Biochemist: The target is gamma-crystallin C, an eye lens protein, with the sequence: MGKITFFEDRSFQGRCYECSSDCPNLQTYFSRCNSVRVDSGCWMLYERPNYQGHQYFLRRGEYPDYQQWMGFSDSIRSCRLIPHAGSHRMRLYEKEDHKGVMMELSEDCSCIQDRFHLSEVRSLQVLEGCWVLYEMPNYRGRQYLLRPQEYRRFQDWGSVDAKAGSLRRVVDLY

The starting design, a 65-residue minibinder, is: SSERLRELREDYAWARRKLKKVQRLLKRARKEGASKKYIRFLEQEIKEMREYIKHLRREIRKFFQ

This is the structural model for those sequences.
Amino acid sequence: MGKITFFEDRSFQGRCYECSSDCPNLQTYFSRCNSVRVDSGCWMLYERPNYQGHQYFLRRGEYPDYQQWMGFSDSIRSCRLIPHAGSHRMRLYEKEDHKGVMMELSEDCSCIQDRFHLSEVRSLQVLEGCWVLYEMPNYRGRQYLLRPQEYRRFQDWGSVDAKAGSLRRVVDLY
Amino acid sequence: SSERLRELREDYAWARRKLKKVQRLLKRARKEGASKKYIRFLEQEIKEMREYIKHLRREIRKFFQ
């Protein structure tokens, strides 16, 4: 179980609501989310109910405004507690259906193009642990939670194209 | 800081290029008769990308005020 507290106003002010696990619909508990405190676990926050829309990865810490989780509005409507893992391993593929040049990762990668000379990733496999795919290098741009499963094409992780810039393991560092 | 401004400018350029790409994808999807679900997905992405670009423009402006 985890612990995350949502606040309607900036700097941990106003109406608040605490979750310990997945919540597919936060609309009944608050109308806006302008700050968040994560006391335990790693979380994925979603703009829309049922884990839809833009998604934002949060580790343990304090987020006094939505810019701190790279968001651009106060709309958070669902959340997911990301499972712990003792190890992390995944594979990237140049082509769909796990074809073409393959590269394996077990650590964070801040620039896929620099490390693997790949500007596009068209399929991937998550073998161990959960990961966050960022559209841009240095953990910026759209974010996509990747779970231990096969993603045969970029639409399977929710993207409109094959651009992938960086990858981060979901780990609880403290 | 100047590093933050540089990051914002990179993100802004990237977001604008992606918006153009998604707009082209939507035009093609409509022309080729793609599913309604896929078309609505692209339309929603465009709406969200426009809001994101607006946000980035505001953040960049703060460095010059």

Where do they meet?

Structural biologist: The structures and binding effects here all come from computation, and none is a measurement. Two binder helices lie across a site made mostly of loops. The first faces the target's Glu135, Met136, Arg140, Asp161 and Lys163. The second runs past its Val160 and Arg142 toward Glu47, Arg48, His54 and Phe72.

Biochemist: Take the binder mutation p.Leu42Ala. What does that leucine touch?

Structural biologist: From the second helix, Leu42 just grazes the target's Val160. The variant underperforms the starting design in silico and cannot be placed reliably on the target. So marginal a contact hardly explains that; the leucine may instead help hold the binder's helices together.

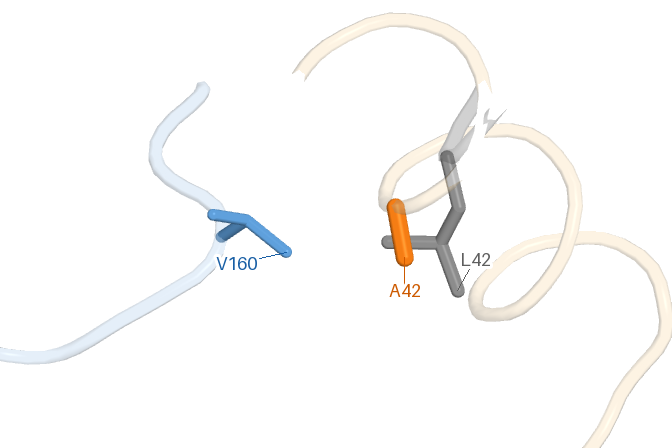
The p.Leu42Ala site near target Val160, with the old side chain gray, the new one orange and target residues blue. These views use one predicted model apiece and draw its polar contacts as dashes; the text follows the consensus of the predictions, so the two can differ.

Biochemist: What about p.Glu51Arg, further along that helix?

Structural biologist: Glu51 rests against the target's Phe72. With arginine, predicted affinity rises, and this variant becomes the running best. Arg51 keeps the Phe72 contact and adds a salt bridge to the target's Glu47. A long, positive side chain probably suits a spot with both an aromatic ring and an acid within reach.

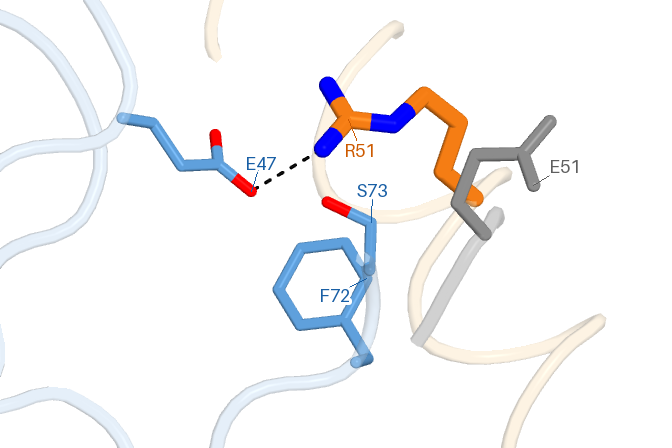
The p.Glu51Arg mutation with target Glu47, Phe72 and Ser73.

Biochemist: Keeping Arg51, what does p.His55Leu do?

Structural biologist: His55, a helical turn further on, also leans on the target's Phe72. The leucine variant ranks far lower than the running best, and its binding position is uncertain. Being hydrophobic is apparently not enough here; histidine's flat, polar ring may fit better than a branched chain.

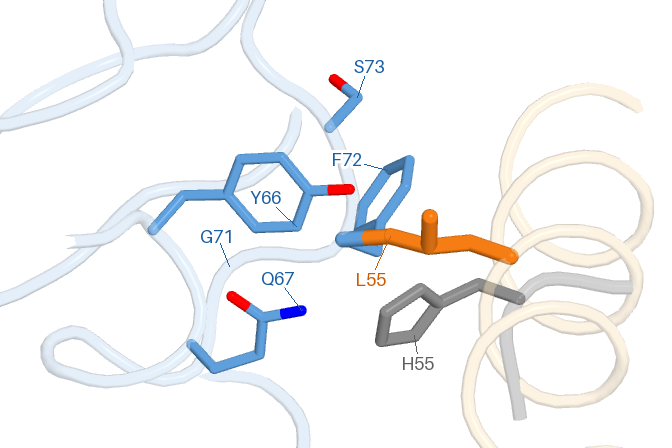
The p.His55Leu site with target Tyr66, Gln67, Gly71, Phe72 and Ser73.

Biochemist: And p.His55Asp?

Structural biologist: That replaces the same ring beside the target's Phe72 with a short acid. It is predicted to bind more weakly, again with no dependable placement. Aspartate offers an aromatic neighbor little surface and is poor at sustaining a helix, and either could contribute.

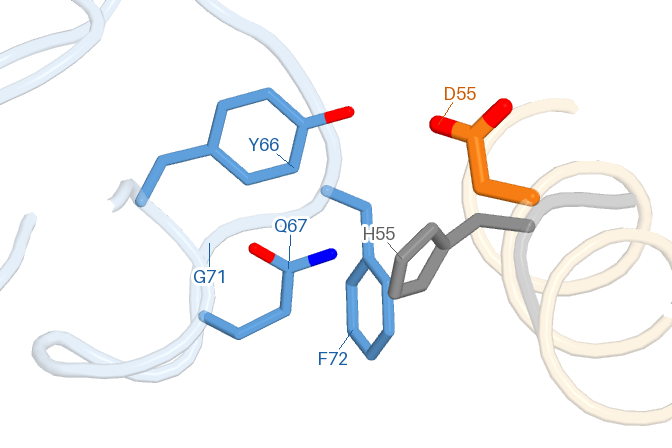
The p.His55Asp site with target Tyr66, Gln67, Gly71 and Phe72.

Biochemist: On the first helix, how does p.Trp14Tyr fare?

Structural biologist: Trp14 lies against the target's Glu135, Met136 and Lys163, and hydrogen-bonds to Glu135. Tyrosine outperforms it in silico by a wide margin, so the running best now carries Tyr14 and Arg51.

Tyr14 keeps those packing partners but hydrogen-bonds to the target's Asp161 instead. Elsewhere, binder Glu7 gains a salt bridge to target Arg140, while binder Asp11 and Lys21 stop packing against target Met136 and Asp161, respectively. The smaller ring may let the helix settle more comfortably.

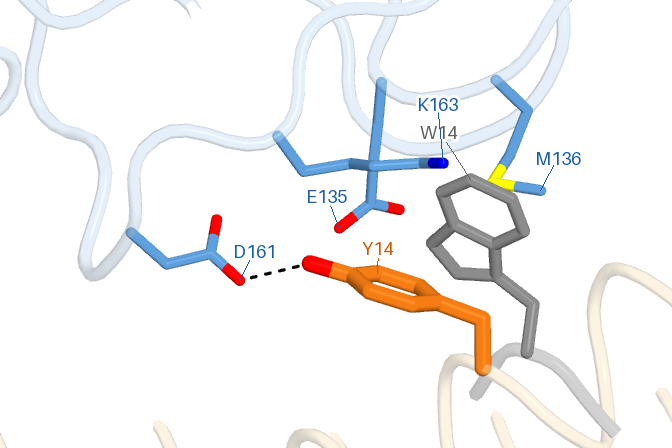
The p.Trp14Tyr mutation with target Glu135, Met136, Asp161 and Lys163.

Biochemist: What happens with p.Lys18Ala on that new background?

Structural biologist: Lys18, on the first helix, forms a salt bridge with the target's Glu135 and touches Val160, though it also sits near the like-charged Arg142. Predicted affinity falls sharply. Ala18 makes no lasting contact with the target, which suggests that lysine's reach and charge are worth more than any repulsion they bring.

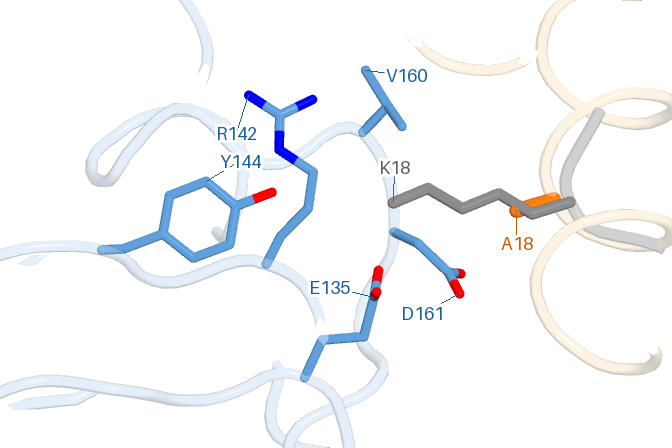
The p.Lys18Ala mutation with target Glu135, Arg142, Tyr144, Val160 and Asp161.

Biochemist: How about p.Phe41Leu?

Structural biologist: Phe41, on the second helix, packs against the target's Val160. The variant is predicted to bind much more weakly. Leu41 still touches Val160, but contacts shift elsewhere. Binder Lys18 and Lys21 pick up target Asp161, and binder Tyr38 meets target Gln155, while binder Glu7 and Glu10 lose hold of target Arg140 and Met136, respectively. The broad ring may help set how the whole binder sits.

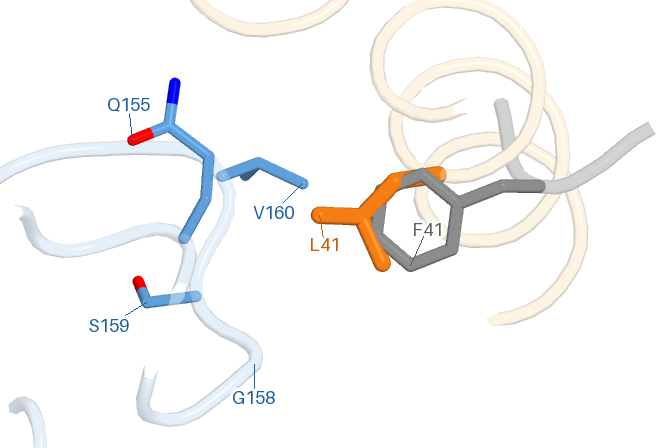
The p.Phe41Leu mutation with target Gln155, Gly158, Ser159 and Val160.

Biochemist: Back at position 18, what of p.Lys18Tyr?

Structural biologist: An aromatic ring replaces the lysine that pairs with the target's Glu135 and touches Val160. This ranks far lower, with no trustworthy model of the complex. Since both a small and a bulky neutral residue cost heavily, the flexible, positively charged chain is probably what matters.

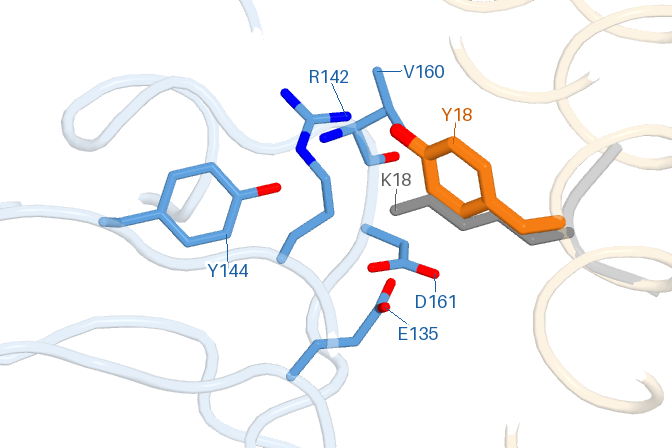
The p.Lys18Tyr variant laid onto the earlier design's pose, with target Glu135, Arg142, Tyr144, Val160 and Asp161.

Biochemist: And p.Glu45Trp?

Structural biologist: Glu45, on the second helix, makes a salt bridge to the target's Arg142 and lies against Val160. The variant underperforms markedly in silico. Trp45 retains the Val160 contact but cannot form the bridge. Binder Glu48 pairs with Arg142 instead, and binder Lys18 with target Asp161, while binder Tyr14 loses its bond to Asp161 and Glu10 leaves target Met136. Losing the acid and accommodating a bulky ring may both be costly.

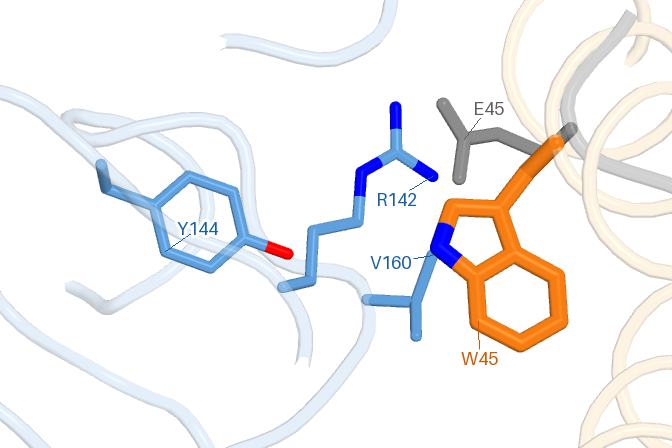
The p.Glu45Trp mutation with target Arg142, Tyr144 and Val160.

Biochemist: What does p.His55Asp do now that Tyr14 is present?

Structural biologist: His55 still rests on the target's Phe72 in the running best, and predicted affinity falls steeply with the change. This time there is a usable model, in which Asp55 touches Phe72. Binder Leu56 also reaches that ring and binder Tyr52 meets target His54, while Tyr14 loses its hydrogen bond to target Asp161. These shifts suggest that aspartate cannot stand in for histidine without reseating the binder.

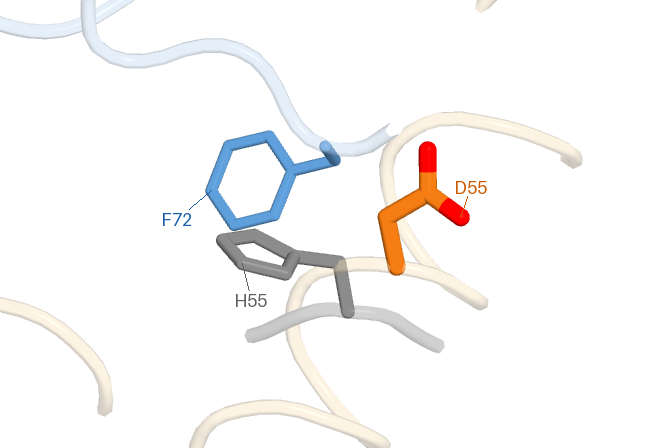
The p.His55Asp mutation with target Phe72.

Biochemist: What comes of p.Phe41Glu?

Structural biologist: An acid takes the place of the ring against the target's Val160. The variant ranks lower, and Glu41 finds no stable partner on the target. A carboxylate has little to gain from valine. Together with the leucine result, this points to a preference for a large nonpolar face.

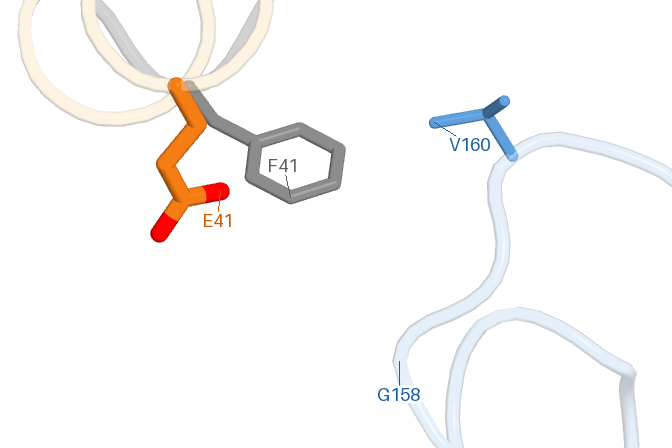
The p.Phe41Glu mutation with target Gly158 and Val160.

Biochemist: Near the N-terminus, how does p.Glu7Met behave?

Structural biologist: Glu7 lies along the target's Arg140 and forms a salt bridge with it. The methionine variant is predicted to bind far more weakly. Met7 preserves the packing without the charge pairing. Binder Glu10 also loses target Met136, and Tyr14 its bond to target Asp161. An acid seems preferred here, although the wider rearrangement may share in the cost.

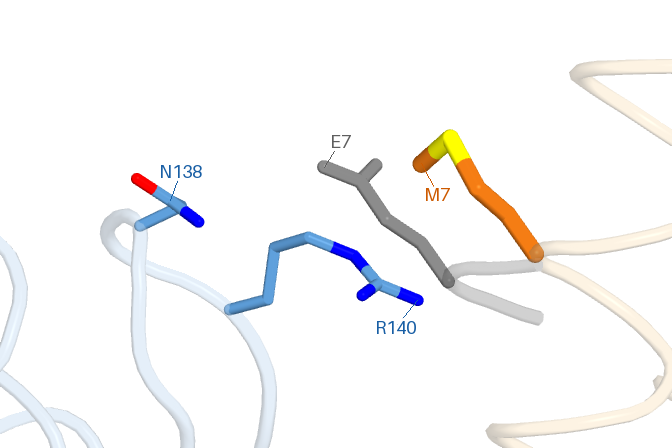
The p.Glu7Met mutation with target Asn138 and Arg140.

Biochemist: And p.Tyr14Phe, which removes only a hydroxyl?

Structural biologist: That hydroxyl bonds to the target's Asp161, while the side chain packs against Glu135, Met136 and Lys163. Predicted affinity is essentially unchanged, and the running best keeps tyrosine.

Phe14 holds on to Glu135 and Met136 alone. Binder Asp11 regains target Met136 and binder Lys18 pairs with Asp161, perhaps compensating. Tyrosine's advantage over tryptophan therefore probably owes more to ring size than to the hydrogen bond. Binder Glu7 also loses its salt bridge to target Arg140 here, so that bridge alone may not explain the methionine result.

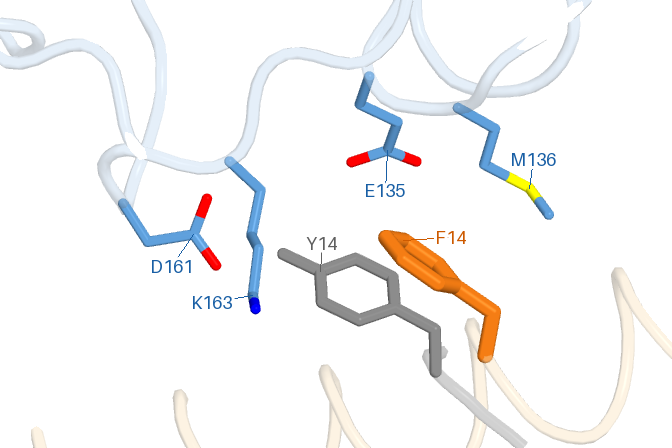
The p.Tyr14Phe mutation with target Glu135, Met136, Asp161 and Lys163.

Biochemist: What about the charge reversal p.Asp11Lys?

Structural biologist: Asp11, on the first helix, forms a salt bridge with the target's Arg140, as do binder Glu7 and Glu10. The variant falls far below the running best in silico, and where it would bind is unclear. Lysine presumably turns an attraction into a repulsion within this acidic cluster.

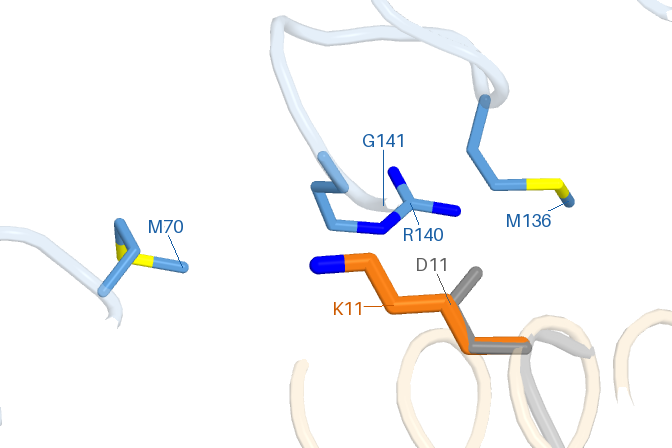
The p.Asp11Lys variant laid onto the earlier design's pose, with target Met70, Met136, Arg140 and Gly141.

Biochemist: How does p.Arg51Trp compare?

Structural biologist: Arg51 pairs with the target's Glu47 and packs against Phe72. Tryptophan ranks lower. It gives up the salt bridge and only brushes Phe72, so no substantial ring packing replaces it. Like the comparison with glutamate, this suggests that positive charge is useful here.

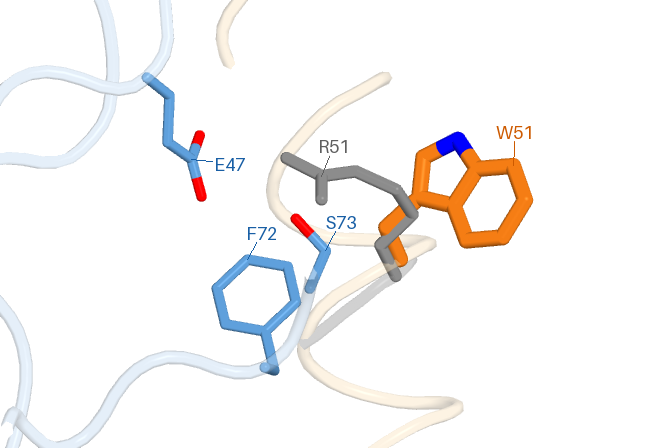
The p.Arg51Trp mutation with target Glu47, Phe72 and Ser73.

Biochemist: And p.Val22Leu?

Structural biologist: Val22, on the first helix, touches the target's Val160. Predicted affinity falls with leucine. Leu22 makes the same contact, so the contacts leave the result unexplained, though a longer side chain might crowd the space.

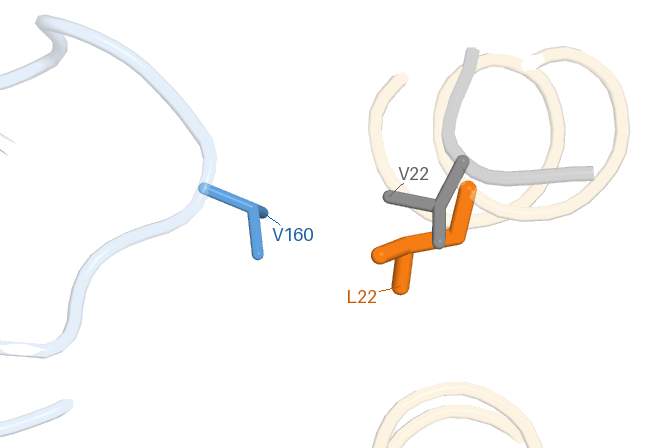
The p.Val22Leu mutation with target Val160.

Biochemist: Which design comes out best overall?

Structural biologist: The one carrying p.Trp14Tyr/p.Glu51Arg. It is predicted to bind far more tightly than the starting design, with a confidently modelled interface. Its sequence is: SSERLRELREDYAYARRKLKKVQRLLKRARKEGASKKYIRFLEQEIKEMRRYIKHLRREIRKFFQ

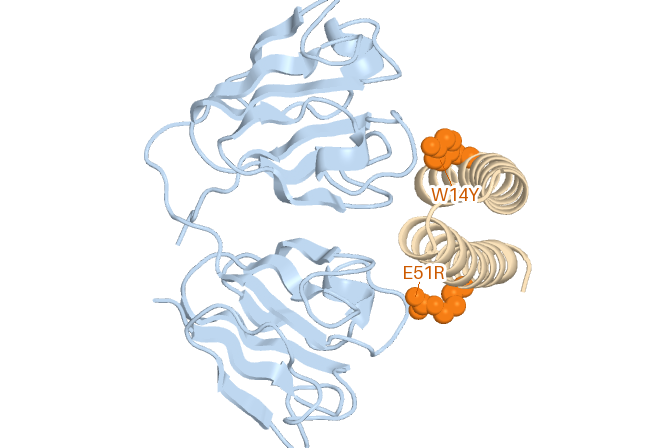
The whole final complex, with the target pale blue, the binder pale orange and the side chains that differ from the start as orange spheres.

Biochemist: So what does this target want from a binder?

Structural biologist: The predictions favor matched charges around a few well-fitted rings. On the first helix, that means acids at 7 and 11 facing the target's Arg140, supported by Glu10, which is not varied here. Position 14 prefers tyrosine or phenylalanine against target Glu135 and Met136, and position 18 a lysine that reaches Glu135.

The target's Val160 gathers both helices, with binder Val22 and Phe41 against it and Glu45 touching it while pairing with target Arg142. Further along, the predictions favor arginine at 51, spanning target Glu47 and Phe72, and histidine at 55 beside that same ring. Binder Gln44, Glu48 and Tyr52 also make contacts, but their preferences are untested.

They disfavor neutralizing or reversing the paired charges, tryptophan at 14, 45 or 51, and leucine or an acid at 41 or 55. Lengthening Val22 or trimming Leu42 also lowers predicted affinity, so even a residue that scarcely meets the target can matter.